# A nanobody against a YCII-related domain-containing protein

The starting design is a nanobody (VHH): QVQLVESGGGLVQAGGSLRLSCAASGSISGFGDLGWYRQAPGKQRELVAVILWLGDIKYADSVEGRSTISSDNAKNTVYLQLSSLKPEDTAVYYCNAVDLLLFSGRPAYTYWGQGTQVTVSS

Its target is a YCII-related domain-containing protein: MKFLLLIHNNPEALDGLTPEQRRALVGGREVAERIRQLRDSGELVTVLALHDPSQSKTVQVVGGTPVISDRPFLETKEFLAGGLVVEVTTPERALEIAAEIPYAAVQRIEVRPIRDFEAEALADLDLDLGQ

Predicted structure:
């Protein structure tokens, strides 16, 4: 089973910490070490670390014409900082992984199952063949 | 901040071996890439060997089969073993460590040592 761990960063959740403490908790070397442990256990599929949201673009097609805009800094405090894809045997293990990342002590990690299109397609084929 | 100090350079005859050491002033556990680079007079700095942050190791073609990179987290030290040395390996060798700052939204922060001279005589 595969899960996406959505890594959110709220800069205001770190008020009162030194720059070193913030670095250690949010994106520092302890987080990198924990991710390497997931690789060693065979549970890590991929890691995505995103640039700051100020580098984002938004694309929408309006009347058949692409419209490209800078992603506005909304009044939201949080930004999507990255993601982890993990492969585990139970949903509870995915939640445990998220809780064990030091990041979760001060930020939020969203855990969402990833669909398996090949398995779904094969299941539909078996039903059509009277299985 | 972490400081990196290279050692183990010197004069060696062609065909010889050296072990370079890079001592860090703090923990190297959790760093992203740990690597060695070199710069010969009049040339640009080039990769020699790197341990990537997920553990894969890459070597420059010029040293593949003649070099081994490793680390010892307990000693906060990165090593480069060089063997079958050639005069063209003569350079200043630099240690490098990268803090990826994964989920900060900020660019990686890179630490460099001051270098150690390796001179290979014919």
């Amino acid at each position: 089973m595969k899960f996406l761990l959505l890594i959110h960063n709220n800069p205001e959740a770190l008020d009162g910490l030194t720059p070193e403490q913030r670095r250690a908790l949010v994106g520092g070397r302890e987080v990198a070490e924990r991710i390497r442990q997931l690789r060693d256990s065979g549970e890590l599929v991929t890691v995505l670390a995103l640039h700051d949201p100020s580098q984002s673009k938004t694309v929408q097609v309006v009347g058949g014409t692409p419209v490209i805009s800078d992603r506005p800094f909304l009044e939201t405090k949080e930004f999507l900082a990255g993601g982890l894809v993990v492969e585990v045997t139970t949903p509870e293990r995915a939640l445990e992984i998220a809780a064990e990342i030091p990041y979760a002590a001060v930020q939020r990690i969203e855990v969402r199952p990833i669909r398996d299109f090949e398995a779904e397609a094969l299941a539909d084929l078996d039903l059509d063949l009277g299985q | 901040q972490v400081q990196l100090v290279e050692s183990g350079g010197g004069l060696v005859q062609a065909g010889g071996s050296l072990r370079l050491s890079c001592a860090a002033s703090g923990s190297i556990s959790g760093f992203g890439d740990l690597g060695w680079y070199r710069q010969a007079p009049g040339k640009q700095r080039e990769l020699v060997a790197v341990i990537l942050w997920l553990g894969d190791i890459k070597y420059a073609d010029s040293v593949e089969g003649r070099s081994t990179i490793s680390s010892d987290n307990a000693k906060n030290t990165v090593y480069l073993q060089l063997s079958s040395l050639k005069p063209e390996d003569t350079a200043v060798y630099y240690c490098n460590a990268v803090d990826l700052l994964l989920f900060s939204g900020r660019p990686a922060y890179t630490y460099w040592g001051q270098g150690t001279q390796v001179t290979v005589s014919s």

Numbering runs sequentially along each chain, without an antibody scheme, and residues are the binder's unless marked as the target's. All structures and binding effects here come from computation, not experiment.

CDR1 and CDR2 lie along an arginine-rich helix, their backbones hydrogen-bonding to target R29, R36 and R39. In CDR3, F103 sits among target I7, V31, I35 and their neighbours, while G105 pairs backbones with target D52.

## The helix face and hydrophobic patch

The first design is G30E/L54Q. G30 grazes target R29, A32, E33 and R36, and the L54 backbone bonds to target R39. The pair is predicted to diminish binding greatly. No reliable pose emerges, so contacts cannot say which edit is responsible.

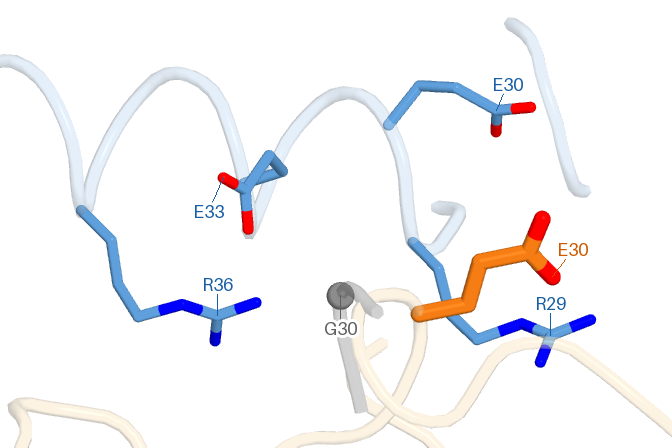
G30E, laid onto the earlier pose, near target R29, E30, E33 and R36, with the old side chain gray, the new one orange and target residues blue. Throughout, dashed lines are the polar contacts of just the one model drawn; the description keeps to bonds found in a majority of the models.

L101I/F103Y changes a leucine resting on target R23 and the phenylalanine in the hydrophobic patch. This design underperforms the start in silico, and its placement is uncertain. A hydroxyl may be unwelcome among nonpolar side chains, though the isoleucine could also contribute.

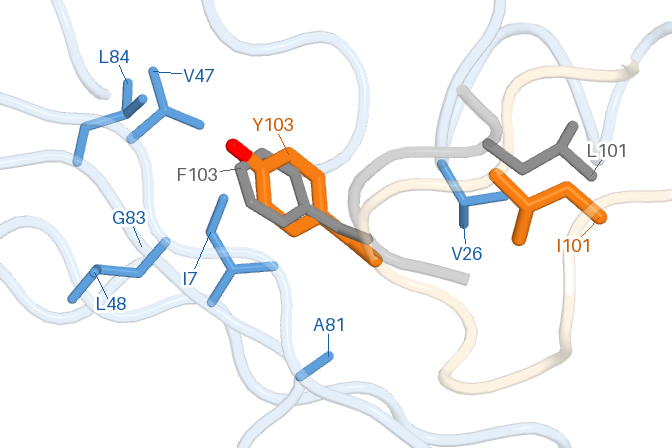
F103Y and L101I with target I7, V26, V47, L48, A81, G83 and L84.

G30E/W53M combines glutamate at the lightly contacting G30 with replacement of W53, which lies against target I35 and V47 and bonds through its backbone to target R36. The predicted effect is strongly negative. The model settles on no pose; crowding at position 30 and loss of the broad ring are both plausible causes.

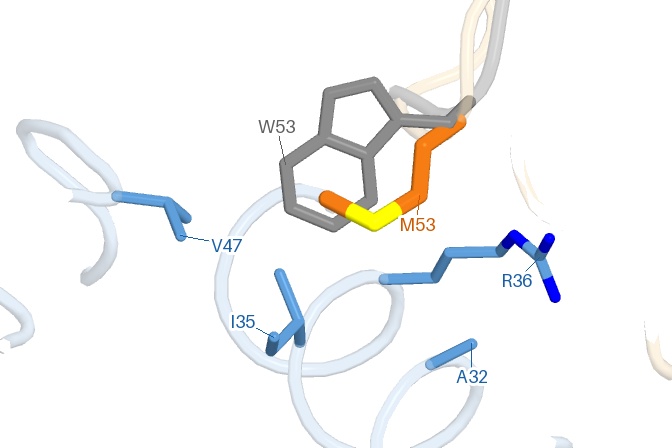
W53M beside target A32, I35, R36 and V47.

## Contacts around target R29, D52 and R39

In F31S/G105A, the outgoing phenylalanine leans on target R29 and makes a backbone bond to target R36, while the glycine pairs with target D52. The edits are predicted to boost binding greatly, and this design becomes the current lead. S31 meets target G28, and A105 keeps the backbone pairing while reaching target F79. G30 now bonds to target R36 and W53 gains target A32, although F103 loses its bond to target N9. The methyl may fill a gap while the smaller serine lets CDR1 resettle, but their shares cannot be separated.

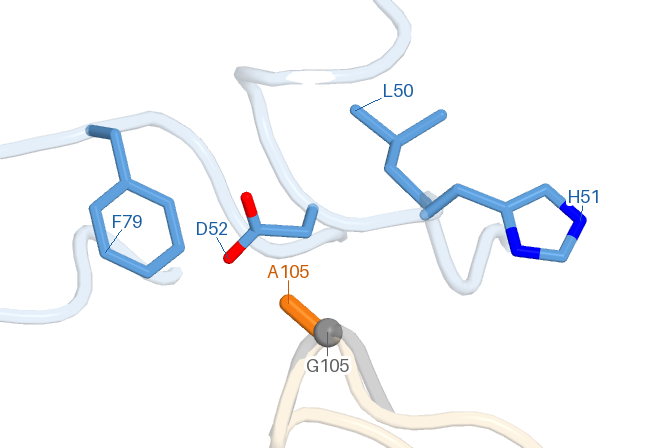
G105A with target L50, H51, D52 and F79.

S29Y, added to F31S/G105A, replaces a serine that only brushes target R29. The design is more likely to bind, by the model, and the edit joins the current lead. Y29 lies against target R29, probably because a flat ring offers arginine more surface than serine can.

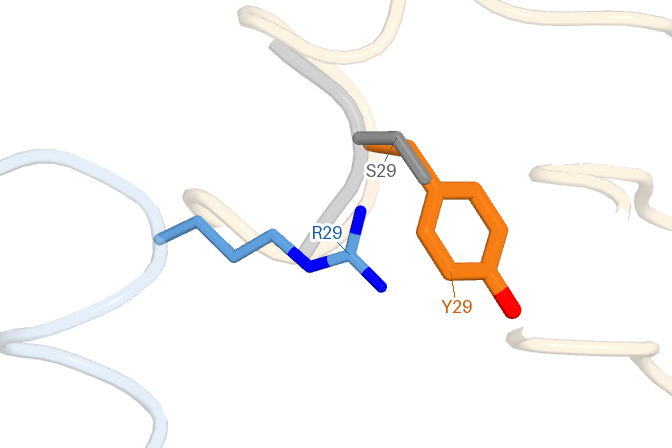
S29Y next to target R29.

A105Y enlarges the alanine that pairs with target D52 and touches target F79. It underperforms the current lead in silico. Yet the tyrosine bonds to the backbones of target N9 and F79 and reaches target P11, L14 and H51, among others. Meanwhile L102 loses target V31 and F103 loses its backbone bond with target V26, suggesting that the large ring displaces the rest of CDR3.

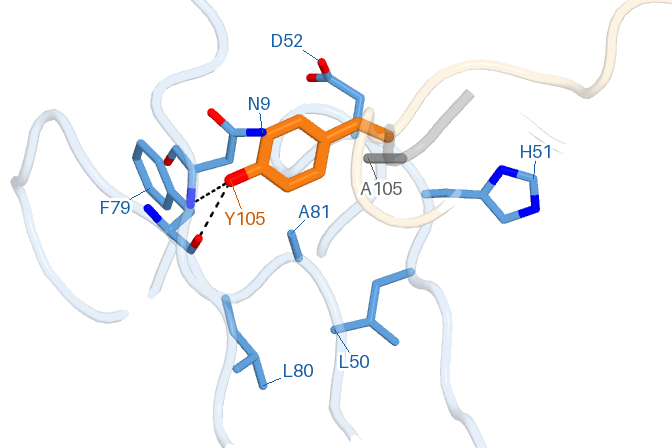
A105Y among target N9, L50, H51, D52, F79, L80 and A81.

L54G removes a side chain that contacts target L44, at a position whose backbone bonds to target R39. The edit is predicted to be severely damaging. No dependable pose is found; glycine presumably gives up nonpolar contact and loosens CDR2.

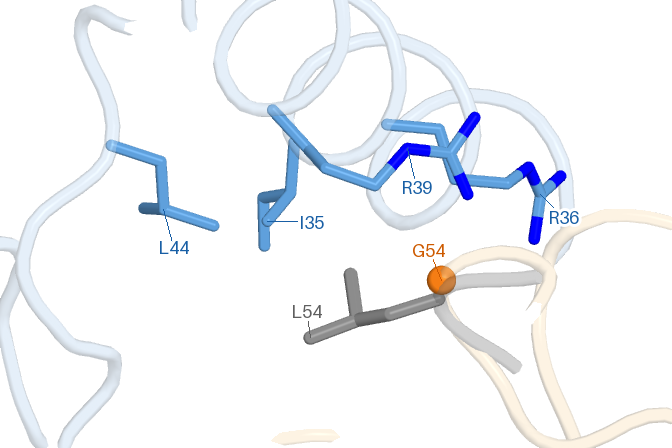
L54G, laid onto the earlier pose, with target I35, R36, R39 and L44.

A105V puts a branched side chain where alanine meets target D52 and F79. It is predicted to be tolerated, with no clear gain, so alanine stays. Valine keeps both contacts and adds packing against target H51 and A81. The site seems to have room for modest growth without rewarding it.

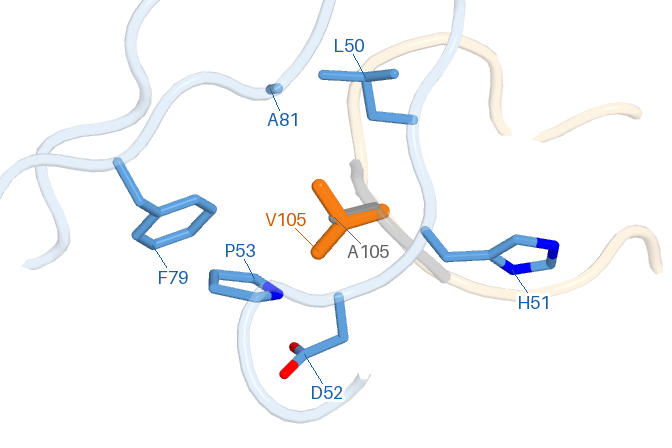
A105V with target L50, H51, D52, P53, F79 and A81.

## The arginine-bearing helices

I28T/L101G alters two neighbours of target R23: I28 skims it and L101 rests against it. The predicted effect is negative. T28 hydrogen-bonds to target E20 and R23, but G101 makes little contact, and S27 and S31 lose their bonds to target R23. The new polar contacts apparently do not repay the losses.

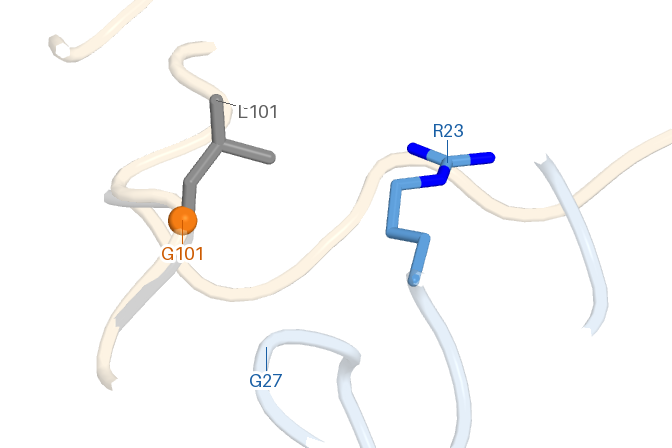
L101G near target R23 and G27.

G30M/S104D replaces the glycine whose backbone bonds to target R36 and a serine in faint contact with target N9 and V26. By the model, this design is far less likely to bind. D104 forms a salt bridge with target R22, but M30 lacks the backbone bond and L102 leaves target A32. Either edit may be shifting the loops.

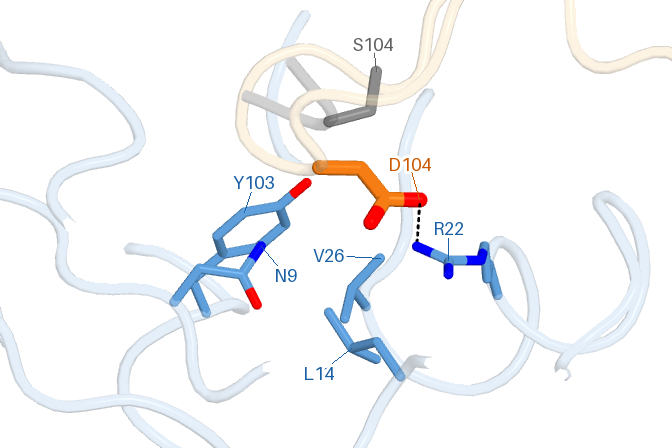
S104D with target N9, L14, R22, V26 and Y103.

L54I/G55P edits adjacent CDR2 residues: L54 engages target R39 and L44, and G55 just reaches target R39. It underperforms heavily in silico and cannot be placed with confidence. Both new residues restrict the backbone, which may distort the turn.

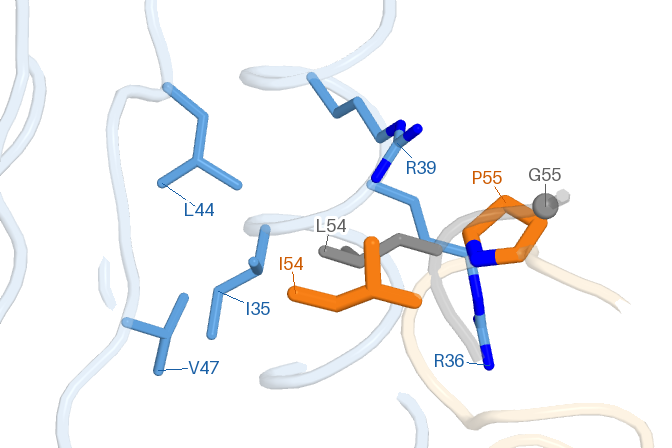
L54I and G55P with target I35, R36, R39, L44 and V47.

Y29E/G30F exchanges the ring on target R29 and the glycine bonded to target R36. The pair is predicted to diminish binding. E29 touches target G28 and bonds to the backbone of target R29 without forming a salt bridge, while F30 loses the bond to target R36. As with methionine, a side chain at position 30 may keep the backbone from the helix.

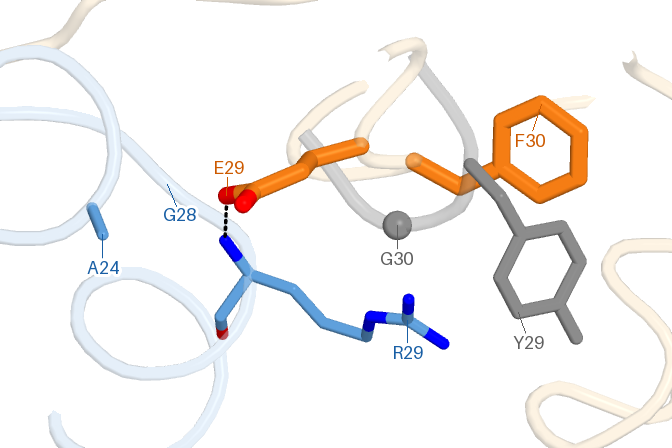
Y29E and G30F with target A24, G28 and R29, the old binder laid onto the new pose.

## The strands beneath CDR3

F103G/A105G strips away the ring nestled among target I7, V26, V31, I35, V47 and L84, along with the methyl on target F79. The predicted effect is sharply negative. G103 bonds to target N9 and G105 still pairs with target D52, but their packing is gone. Emptying the hydrophobic patch is the likelier cause, though it is not isolated.

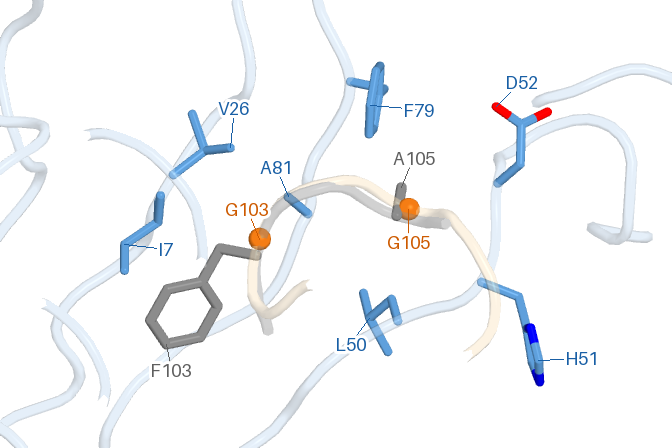
F103G and A105G with target I7, V26, L50, H51, D52, F79 and A81.

## The surface from target R23 to R39

G26D adds a negative charge at a glycine that scarcely meets target R29. The design is less likely to bind, by the model. D26 only grazes target R23, while S27 and S31 lose their bonds to that arginine. The aspartate seems to disturb CDR1 without earning a salt bridge.

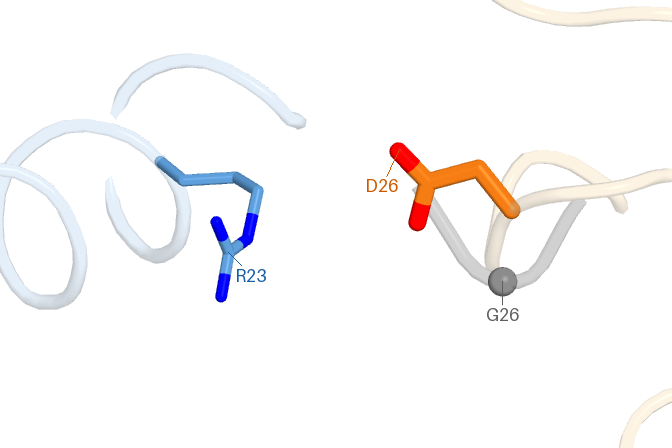
G26D near target R23, the old binder laid onto the new pose.

S31R replaces the serine that bonds to target R23 and sits against target G28. The edit is predicted to be damaging. R31 contacts target G28 and R29 but brings its positive charge close to target R23, so repulsion probably compounds the lost hydrogen bond.

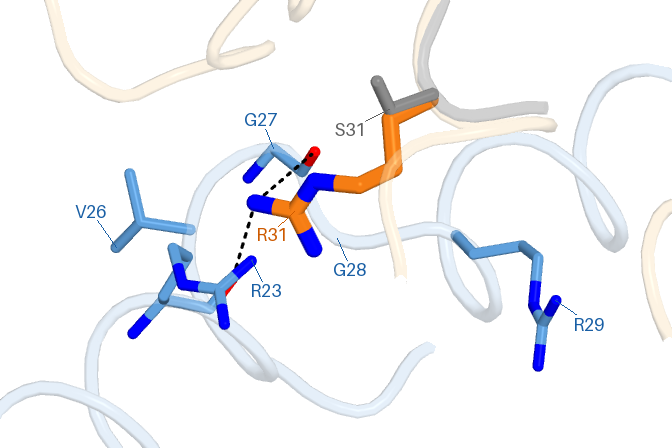
S31R with target R23, V26, G27, G28 and R29.

G55I/L102S changes the glycine at the fringe of target R39 and the leucine covering target V31 and A32. It is predicted to diminish binding greatly, and the model offers no trustworthy pose. Serine may suit that nonpolar surface poorly, or the CDR2 turn may need its glycine.

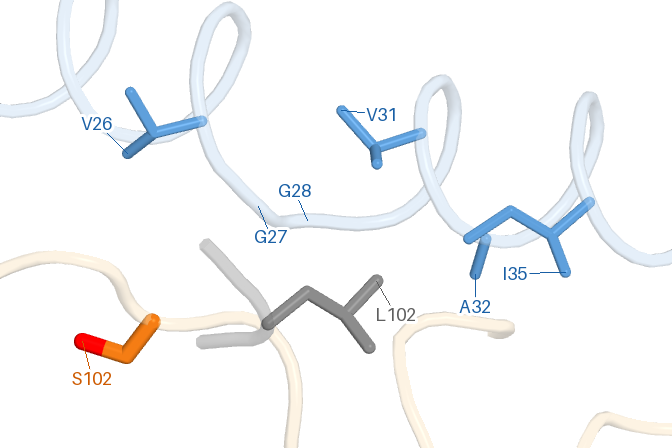
L102S, laid onto the earlier pose, with target V26, G27, G28, V31, A32 and I35.

Y29F takes the hydroxyl off the ring lying on target R29. The predicted effect is about neutral, and tyrosine is kept. F29 engages target R29 through a backbone hydrogen bond, and D56 gains a salt bridge with target R39 as W53, L54 and F103 shed some packing. The hydroxyl appears dispensable.

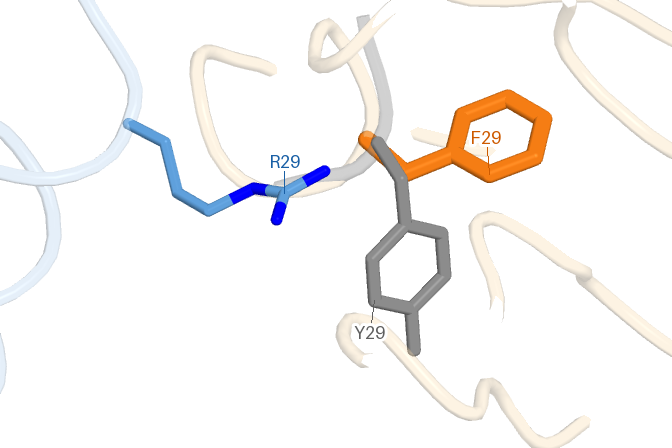
Y29F next to target R29.

## The whole interface

The best design overall carries S29Y/F31S/G105A and far outperforms the start in silico, with a confidently modelled interface: QVQLVESGGGLVQAGGSLRLSCAASGSIYGSGDLGWYRQAPGKQRELVAVILWLGDIKYADSVEGRSTISSDNAKNTVYLQLSSLKPEDTAVYYCNAVDLLLFSARPAYTYWGQGTQVTVSS

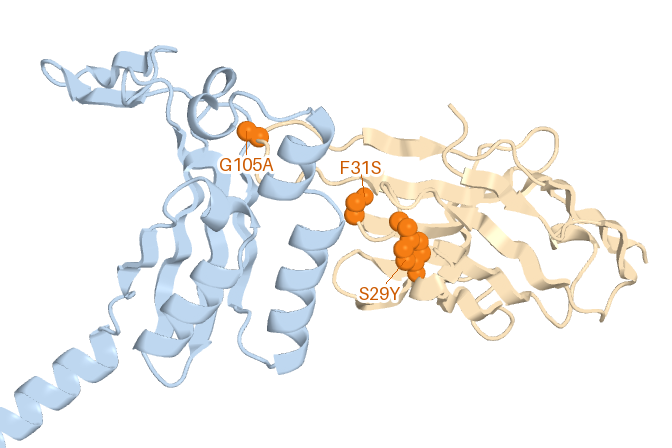
The final complex, with the target pale blue, the binder pale orange and side chains that differ from the start as orange spheres.

The predictions favor a nonpolar centre: F103 in the patch between the target's helices and strands, L102 on target V31 and A32, W53 on target I35 and V47, and L54 on target L44. Only L54 is edited alone, so the case for the others rests on contacts and paired edits. Position 105 suits alanine or valine, with its backbone paired to target D52.

Around the target's arginines, the model prefers an aromatic residue at 29, glycine at 30 and a small polar residue at 31, with L101 against target R23. It disfavors positive charge at 31, a large ring at 105, and designs that trim the nonpolar centre or alter the CDR2 turn. No design that adds an acidic residue comes out ahead, despite the nearby arginines, and extra contacts bring no predicted benefit unless the loops remain well seated.